Designing a minibinder against MESH1

The target is MESH1, a guanosine-3',5'-bis(diphosphate) 3'-pyrophosphohydrolase found in animals. Its sequence is: MEALHPTAKLMQGLQFAASKHRTQLRKDNETPYINHPINVATILAVEGGISDENVLIAALLHDTVEDTDTTFEEIAQHFGEEICAIVREVTDDKTLRKQERKRLQIEHAASSSENAKLVKLADKLDNLRDLNRKAPIGWTPERQEQYYVWAKKVVDNMRGTNVELERELDEIFKTKKLL

The starting binder is a helical protein of 69 residues: MSEREREREENRKILKKAKEEAAELGKEYGKEEEVAELIDKVSDLPVFSAEQKKKIILLMASVLAGKAQ

Computed backbone of the complex, before any changes:
């Protein structure tokens, strides 16, 4: 039959993520949460030079299981096992305490697949840019500093993955005196 | 200029620049028609802000450019 537009699957991923996040806000209580997955995928494609749709769709979906009622089975059914596997690698176990989840992100970063490392790098870059722009409501300067320190530990375990994204991250770390 | 007028003008600038960047990618990689269709479809999306539309346009234009290689 007729060929679909080359970006049709990517658009389907965007629509799925936008629906799942439709009522959520970022921690500034103003910004729609869907901005974050859009930013992460955009960072990968535009700044990181990534055109692999499986990576880009996984980036759009990366918080759907963690932050919505989406299941991995639902992702696999709609988008296939390869995308689902990337999302699994980037989804925290919410049954664990926050401090433990953050420790495990550091420990597991180096053993992540290349595709998961790409999503994780772009995810950290967007979150650090958000923090630079406006700290979450109620965060002290000490909590903000701890976040940069933690994020650098995670990123350091994924070095050699993407020169462009790592350079952008390092510009932020330099401004925070962590390099 | 009122705050609403300033916001509308900034939104026009954001989208115009994004469309120009995407169109340049389309020319460079021989994907002009696909990029033009993308721009039209994204511009018509009812729920996204100008900043979101900019990012979606650039994201998908970059994918189109990568597939031309």
């Amino acid at each position: 039959m007729e060929a679909l537009h080359p970006t049709a699957k990517l658009m389907q991923g965007l629509q799925f993520a936008a629906s799942k996040h439709r009522t959520q806000l970022r921690k500034d209580n103003e910004t729609p949460y869907i901005n974050h997955p859009i930013n992460v995928a955009t960072i990968l494609a535009v700044e990181g030079g990534i055109s692999d749709e499986n990576v880009l769709i996984a980036a759009l979906l990366h918080d759907t299981v963690e932050d919505t009622d989406t299941t991995f089975e639902e992702i696999a059914q709609h988008f296939g096992e390869e995308i689902c596997a990337i999302v699994r690698e980037v989804t925290d176990d919410k049954t664990l305490r926050k401090q433990e989840r953050k420790r495990l992100q550091i420990e597991h970063a180096a053993s992540s697949s290349e595709n998961a490392k790409l999503v994780k790098l772009a995810d950290k870059l967007d979150n650090l840019r958000d923090l630079n722009r406006k700290a979450p409501i109620g965060w002290t300067p000490e909590r903000q500093e701890q976040y940069y320190v933690w994020a650098k530990k995670v990123v350091d375990n994924m070095r050699g993955t993407n020169v462009e994204l790592e350079r952008e991250l390092d510009e932020i770390f330099k401004t925070k005196k962590l390099l | 200029m009122s705050e609403r007028e300033r916001e509308r003008e900034e939104n026009r600038k954001i989208l115009k620049k994004a469309k120009e960047e995407a169109a340049e990618l389309g020319k460079e990689y021989g994907k002009e028609e696909e990029v033009a269709e993308l721009i039209d479809k994204v511009s018509d999306l009812p729920v996204f802000s100008a900043e979101q539309k900019k990012k979606i346009i650039l994201l998908m234009a970059s994918v189109l450019a990568g597939k031309a290689q």

The site on the target includes a helical stretch from Leu10 to Ala18, another from Ile34 to Val46, and the helix residues Glu53 and Leu56. Loops contribute His5, Pro6, Thr7, Pro32 and Ser51. The binder faces this surface with its second and third helices and the loop between them.

All structures here are computed, and each gain or loss in binding reflects how a structure prediction model rates the interface, not a measurement. Each design makes one change to the current lead, the best design so far, and is compared with it.

1. What does Gln52Tyr, in the binder's third helix, do to the starting design? Prediction: It is expected to hurt binding. Gln52 lies against target Asn35 and forms a hydrogen bond with it, a natural pairing of two amide side chains. With tyrosine, the binder cannot be placed on the target with confidence, so the new contacts are unknown. A rigid aromatic ring may be a poor substitute for the flexible amide. The starting design remains the lead.

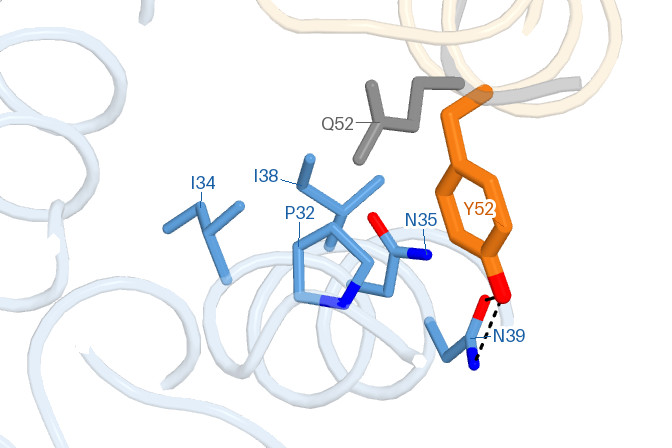
Gln52Tyr is shown near target Ile34, Asn35, Ile38 and Asn39, with the old side chain in gray, the new one in orange and the target's residues in blue. Dashes in these pictures mark polar contacts in a single prediction; the text follows the consensus of the predictions, so the two can differ.

2. How does Leu64Tyr, farther along the same helix, fare? Prediction: Predicted binding is greatly reduced. Leu64 rests against the target loop formed by His5, Pro6 and Thr7. The tyrosine design again yields no trustworthy arrangement of the complex, so any explanation is tentative, but a longer, flatter side chain with a polar tip may not fit where leucine does. Leu64 stays.

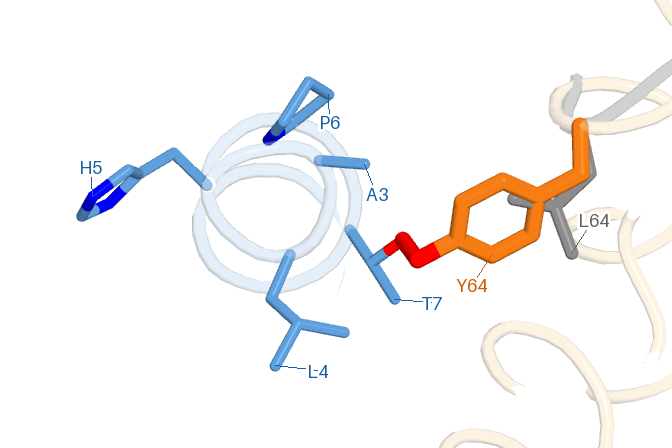
Leu64Tyr is shown beside the target segment from Ala3 to Thr7.

3. What follows from Lys41Met in the binder's second helix? Prediction: The change is predicted to improve binding. Lys41 only grazes target His5, whereas methionine packs against both His5 and Met11. Methionine keeps much of lysine's reach and flexibility without the charge, which probably suits a spot next to the nonpolar side chain of target Met11. Elsewhere, binder Ser62 gains a hydrogen bond to the backbone of target Ala45. This design becomes the current lead, and Met41 is carried forward.

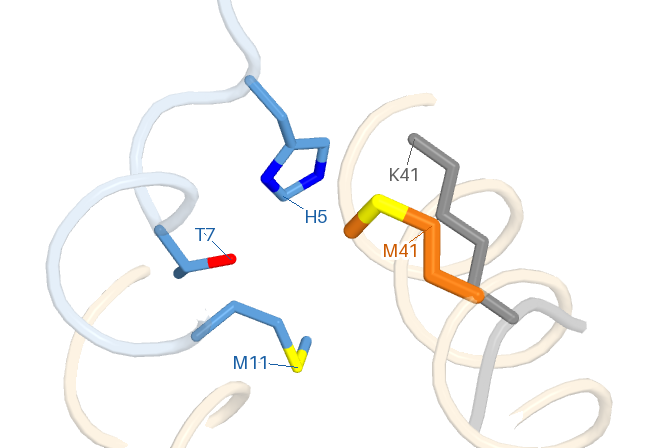
Lys41Met is shown with target His5, Thr7 and Met11.

4. What is the effect of Glu37Ala, one turn earlier in the second helix? Prediction: It is expected to hurt binding badly. Glu37 packs against target His5, and alanine is too short to do more than brush it. The result suggests that this glutamate matters despite having only one packing partner, although removing its length and its charge together does not show which counts. The current lead keeps Glu37.

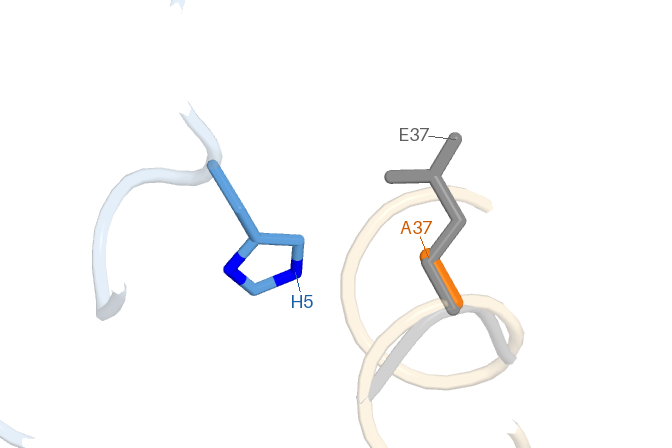
Glu37Ala is shown next to target His5.

5. What happens with Val63Leu in the third helix? Prediction: Predicted binding is reduced. Val63 makes only glancing contact with target Leu10, Ala45, Ser51 and Leu56. Leucine reaches farther and packs against Thr7, Leu10, Ser51, Glu53 and Leu56. However, binder Ser62 loses its hydrogen bond to the backbone of target Ala45, and binder Lys67 stops packing against target Glu53. The extra bulk may fill its own spot at the expense of its neighbors' fit. The change is dropped.

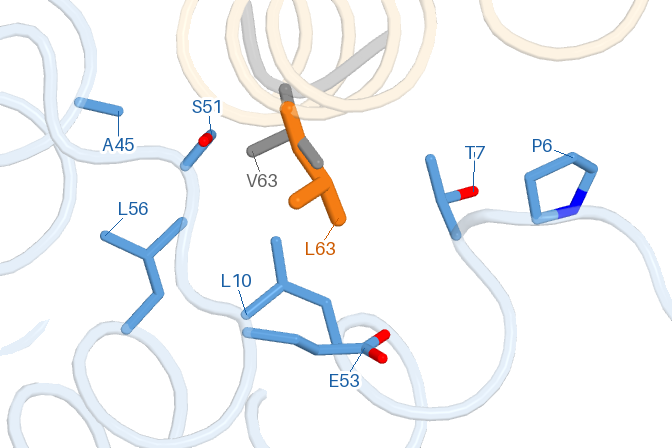
Val63Leu is shown among target Thr7, Leu10, Ala45, Ser51, Glu53 and Leu56.

6. How does the binder respond to Gly66Thr, near the end of the third helix? Prediction: The change is predicted to impair binding. Gly66 scarcely meets target Ser51, while threonine packs against it, so the contacts alone do not explain the loss. Glycine can adopt backbone shapes that a branched residue such as threonine disfavors, and that freedom may be useful near the end of a helix. Gly66 is retained.

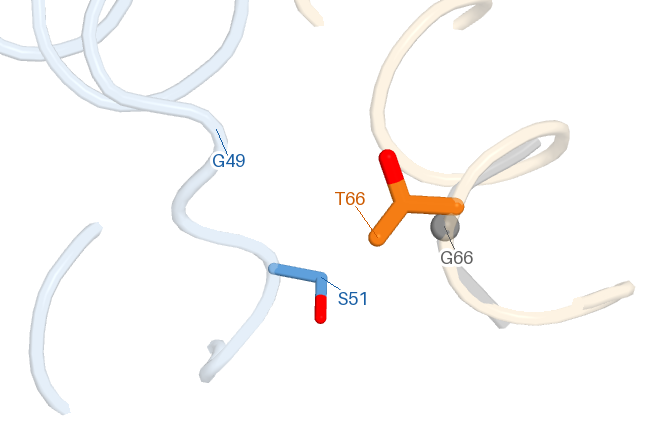
Gly66Thr is shown with target Gly49 and Ser51.

7. What does Leu59Trp, in the middle of the third helix, bring? Prediction: A large drop in binding is predicted. In the current lead, Leu59 sits against target Ala41 and Thr42. Tryptophan keeps both and adds target Leu10, Ala45, Leu56 and Leu60. Binder Val42 and Leu45 also come to pack on target Met11, and binder Val63 on target Leu10. These added contacts do not account for the outcome. One possibility is that the large double ring is too much for this hydrophobic recess and forces the helices into a poorer fit. Leu59 stays.

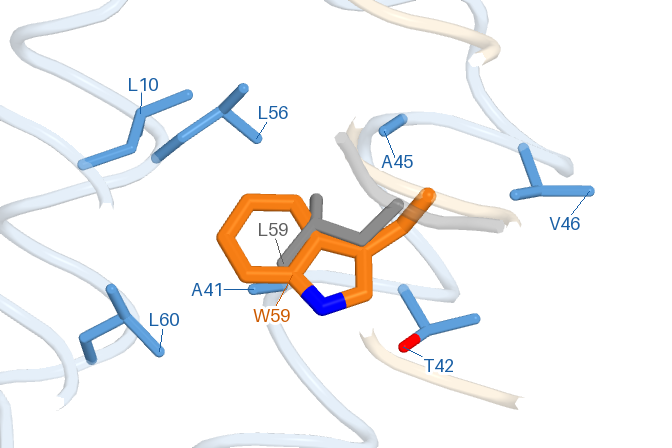
Leu59Trp is shown with target Leu10, Ala41, Thr42, Ala45, Val46, Leu56 and Leu60.

8. What comes of Ile56Thr, one turn earlier in that helix? Prediction: Predicted binding is sharply reduced. Binder Ile56 packs against target Leu14 and Ile38, both hydrophobic. Threonine is similarly branched but smaller and polar, and it hardly reaches either one. Binder Lys55 also loses its packing on target Ile38, and binder Ser62 its hydrogen bond to the backbone of target Ala45. This patch appears to need a full-sized nonpolar partner, and the current lead is unchanged.

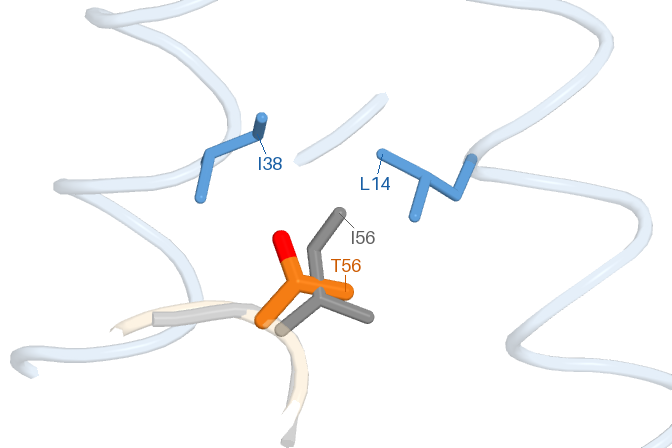
Ile56Thr is shown facing target Leu14 and Ile38.

9. How does Glu37Tyr, back in the second helix, turn out? Prediction: It is predicted to impair binding severely. Tyrosine packs against target His5, as glutamate does, but binder Met41 loses its own contact with that histidine. The ring may get in the way of its neighbor, and it also lacks the negative charge. Taken with the alanine design, this suggests that simply touching His5 is not enough. Glu37 remains.

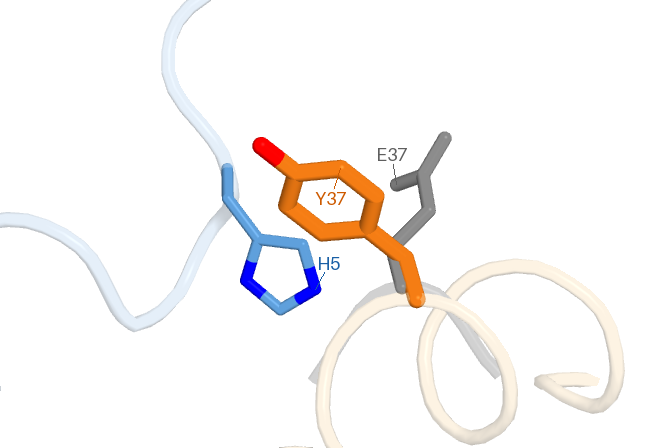
Glu37Tyr is shown beside target His5.

10. What does the charge reversal Lys55Glu in the third helix do? Prediction: This change is expected to hurt. Lys55 lies along target Ile38 and Asn39 and forms a hydrogen bond with Asn39. Glutamate is shorter, lacks that bond, and makes only faint contact with Ile38, Asn39 and Thr42. Binder Val63 gains packing on target Leu10, but evidently not enough to compensate. Lysine probably suits the position because its long carbon chain can cover a nonpolar surface while its tip donates a hydrogen bond. It is kept.

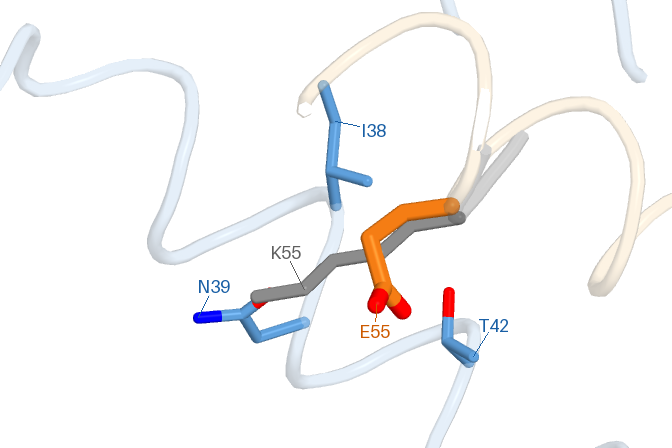
Lys55Glu is shown with target Ile38, Asn39 and Thr42.

11. What is the result of Leu64Gln in the third helix? Prediction: Predicted binding is much reduced. Of leucine's partners on the target, His5, Pro6 and Thr7, glutamine keeps only Pro6. The second helix also loses contacts with this loop: binder Glu34 gives up its backbone hydrogen bond to His5 and its packing on Pro6, and binder Glu37 no longer rests on His5. Leucine may help seat the loop against both helices. Since tyrosine also does poorly, a nonpolar side chain of moderate size seems to suit best, and Leu64 stays.

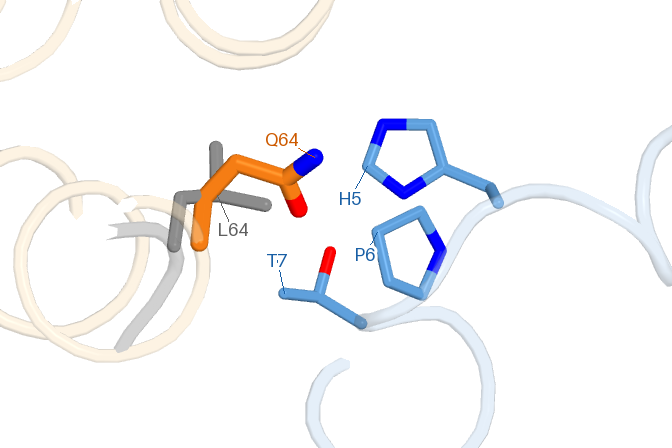
Leu64Gln is shown against target His5, Pro6 and Thr7.

12. How does the charge reversal Glu37Arg in the second helix fare? Prediction: It is expected to hurt binding greatly. Arginine preserves the packing on target His5 and adds a salt bridge to target Glu2, while binder Lys55 loses its packing on target Ile38. The contacts give no clear reason for so large a loss. Alanine, tyrosine and arginine all remove the negative charge, so that charge or glutamate's particular shape may be what this position needs. The change is not kept.

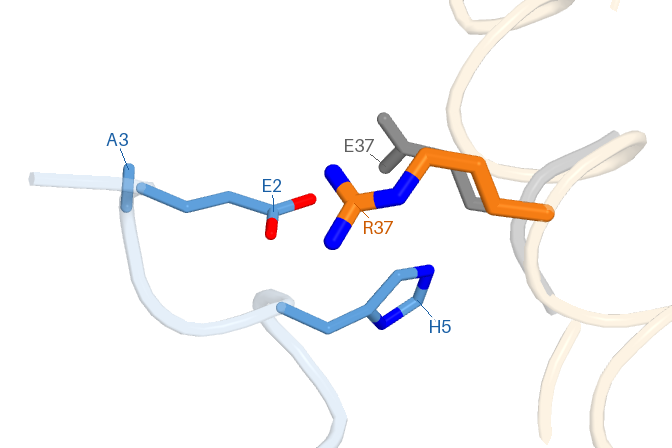
Glu37Arg is shown with target Glu2, Ala3 and His5.

13. What does Val63Ser in the third helix do? Prediction: It is expected to help. Like valine, serine makes only light contact, in this case with target Leu10, Ser51, Glu53 and Leu56. The gains appear elsewhere, as binder Leu38 now packs on target His5 and binder Leu59 on target Leu56. Binder Ser62 loses its hydrogen bond to the backbone of target Ala45, so that bond seems dispensable. Given the result with leucine, a small side chain here may let the surrounding residues settle closer. This design becomes the current lead, carrying Met41 and Ser63.

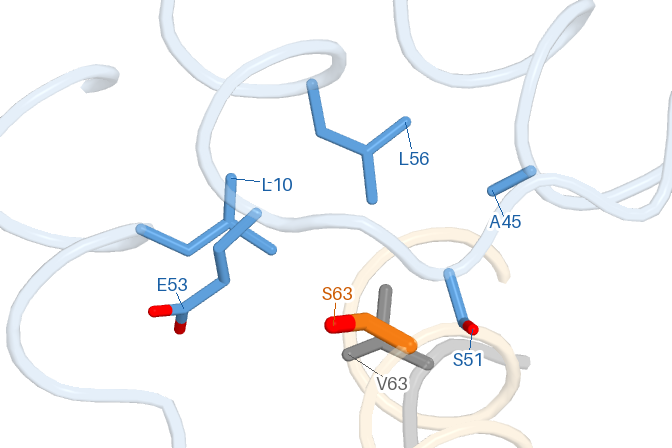
Val63Ser is shown among target Leu10, Ala45, Ser51, Glu53 and Leu56.

14. What follows from Ser62His at the adjacent position? Prediction: Predicted binding is improved. Ser62 packs against target Ala45 alone, whereas histidine covers both Ala45 and Val46. Its ring probably offers a broader face to these small nonpolar side chains. Binder Gln52 loses its packing on target Asn35 but keeps the hydrogen bond. His62 joins Met41 and Ser63 in the new current lead.

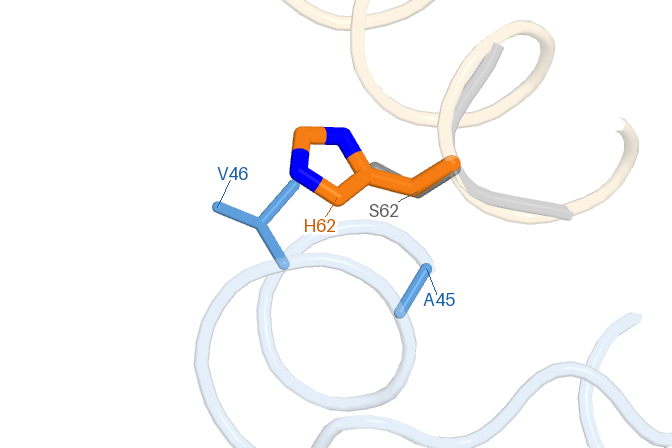
Ser62His is shown with target Ala45 and Val46.

15. What is the effect of Met60Leu, also in the third helix? Prediction: Predicted binding is essentially unchanged. Methionine and leucine both pack against target Thr7, Leu10 and Met11. They are hydrophobic and similar in size, and this patch seems to accept either shape. With no clear gain, the current lead keeps Met60.

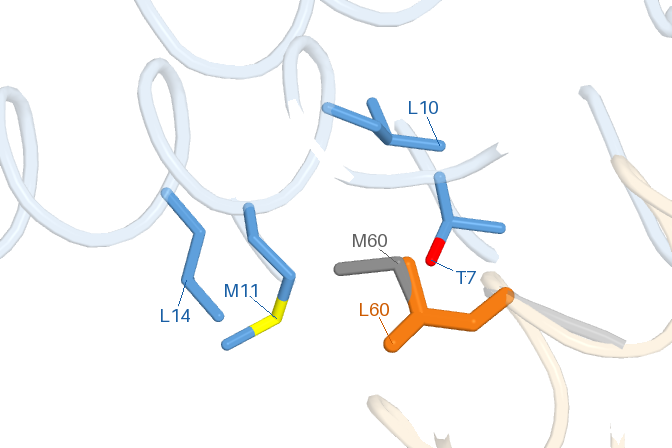
Met60Leu is shown with target Thr7, Leu10, Met11 and Leu14.

The best design overall is Lys41Met/Ser62His/Val63Ser. Its predicted binding is greatly improved over the start, and its interface is modelled with confidence. Its sequence is: MSEREREREENRKILKKAKEEAAELGKEYGKEEEVAELIDMVSDLPVFSAEQKKKIILLMAHSLAGKAQ

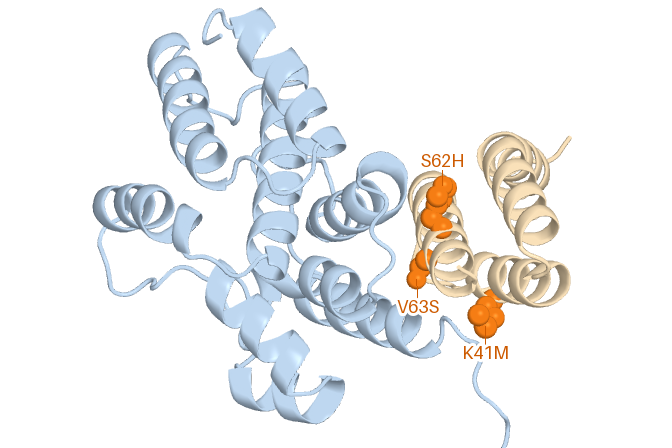
The whole final complex is shown with the target in pale blue, the binder in pale orange and the side chains that differ from the start as orange spheres.

For this target, the predictions favor a hydrophobic core of moderately sized side chains on the binder's third helix. Ile56 covers target Leu14 and Ile38, Leu59 meets target Leu10, Ala41, Thr42 and Leu56, and methionine or leucine at 60 covers target Thr7, Leu10 and Met11. At the target's His5 loop they favor binder Leu64 against Pro6, Glu37 against His5, and an uncharged Met41 spanning His5 and Met11.

Around this core, the predictions favor binder Gln52 and Lys55 for hydrogen bonds to target Asn35 and Asn39, histidine at 62 over target Ala45 and Val46, a small serine at 63 and glycine at 66. Binder Glu34, Leu38, Phe48 and Lys67, which forms a salt bridge with target Glu53, also contribute modelled contacts, but their importance is untested.

The predictions argue against large aromatic side chains at binder positions 37, 52, 59 and 64, polar replacements at 56 and 64, added bulk at 63 and 66, and loss of the existing charge at 37 or its reversal at 55. They also caution against judging a change by added contacts alone, since several designs touch more of the target yet are predicted to bind less well.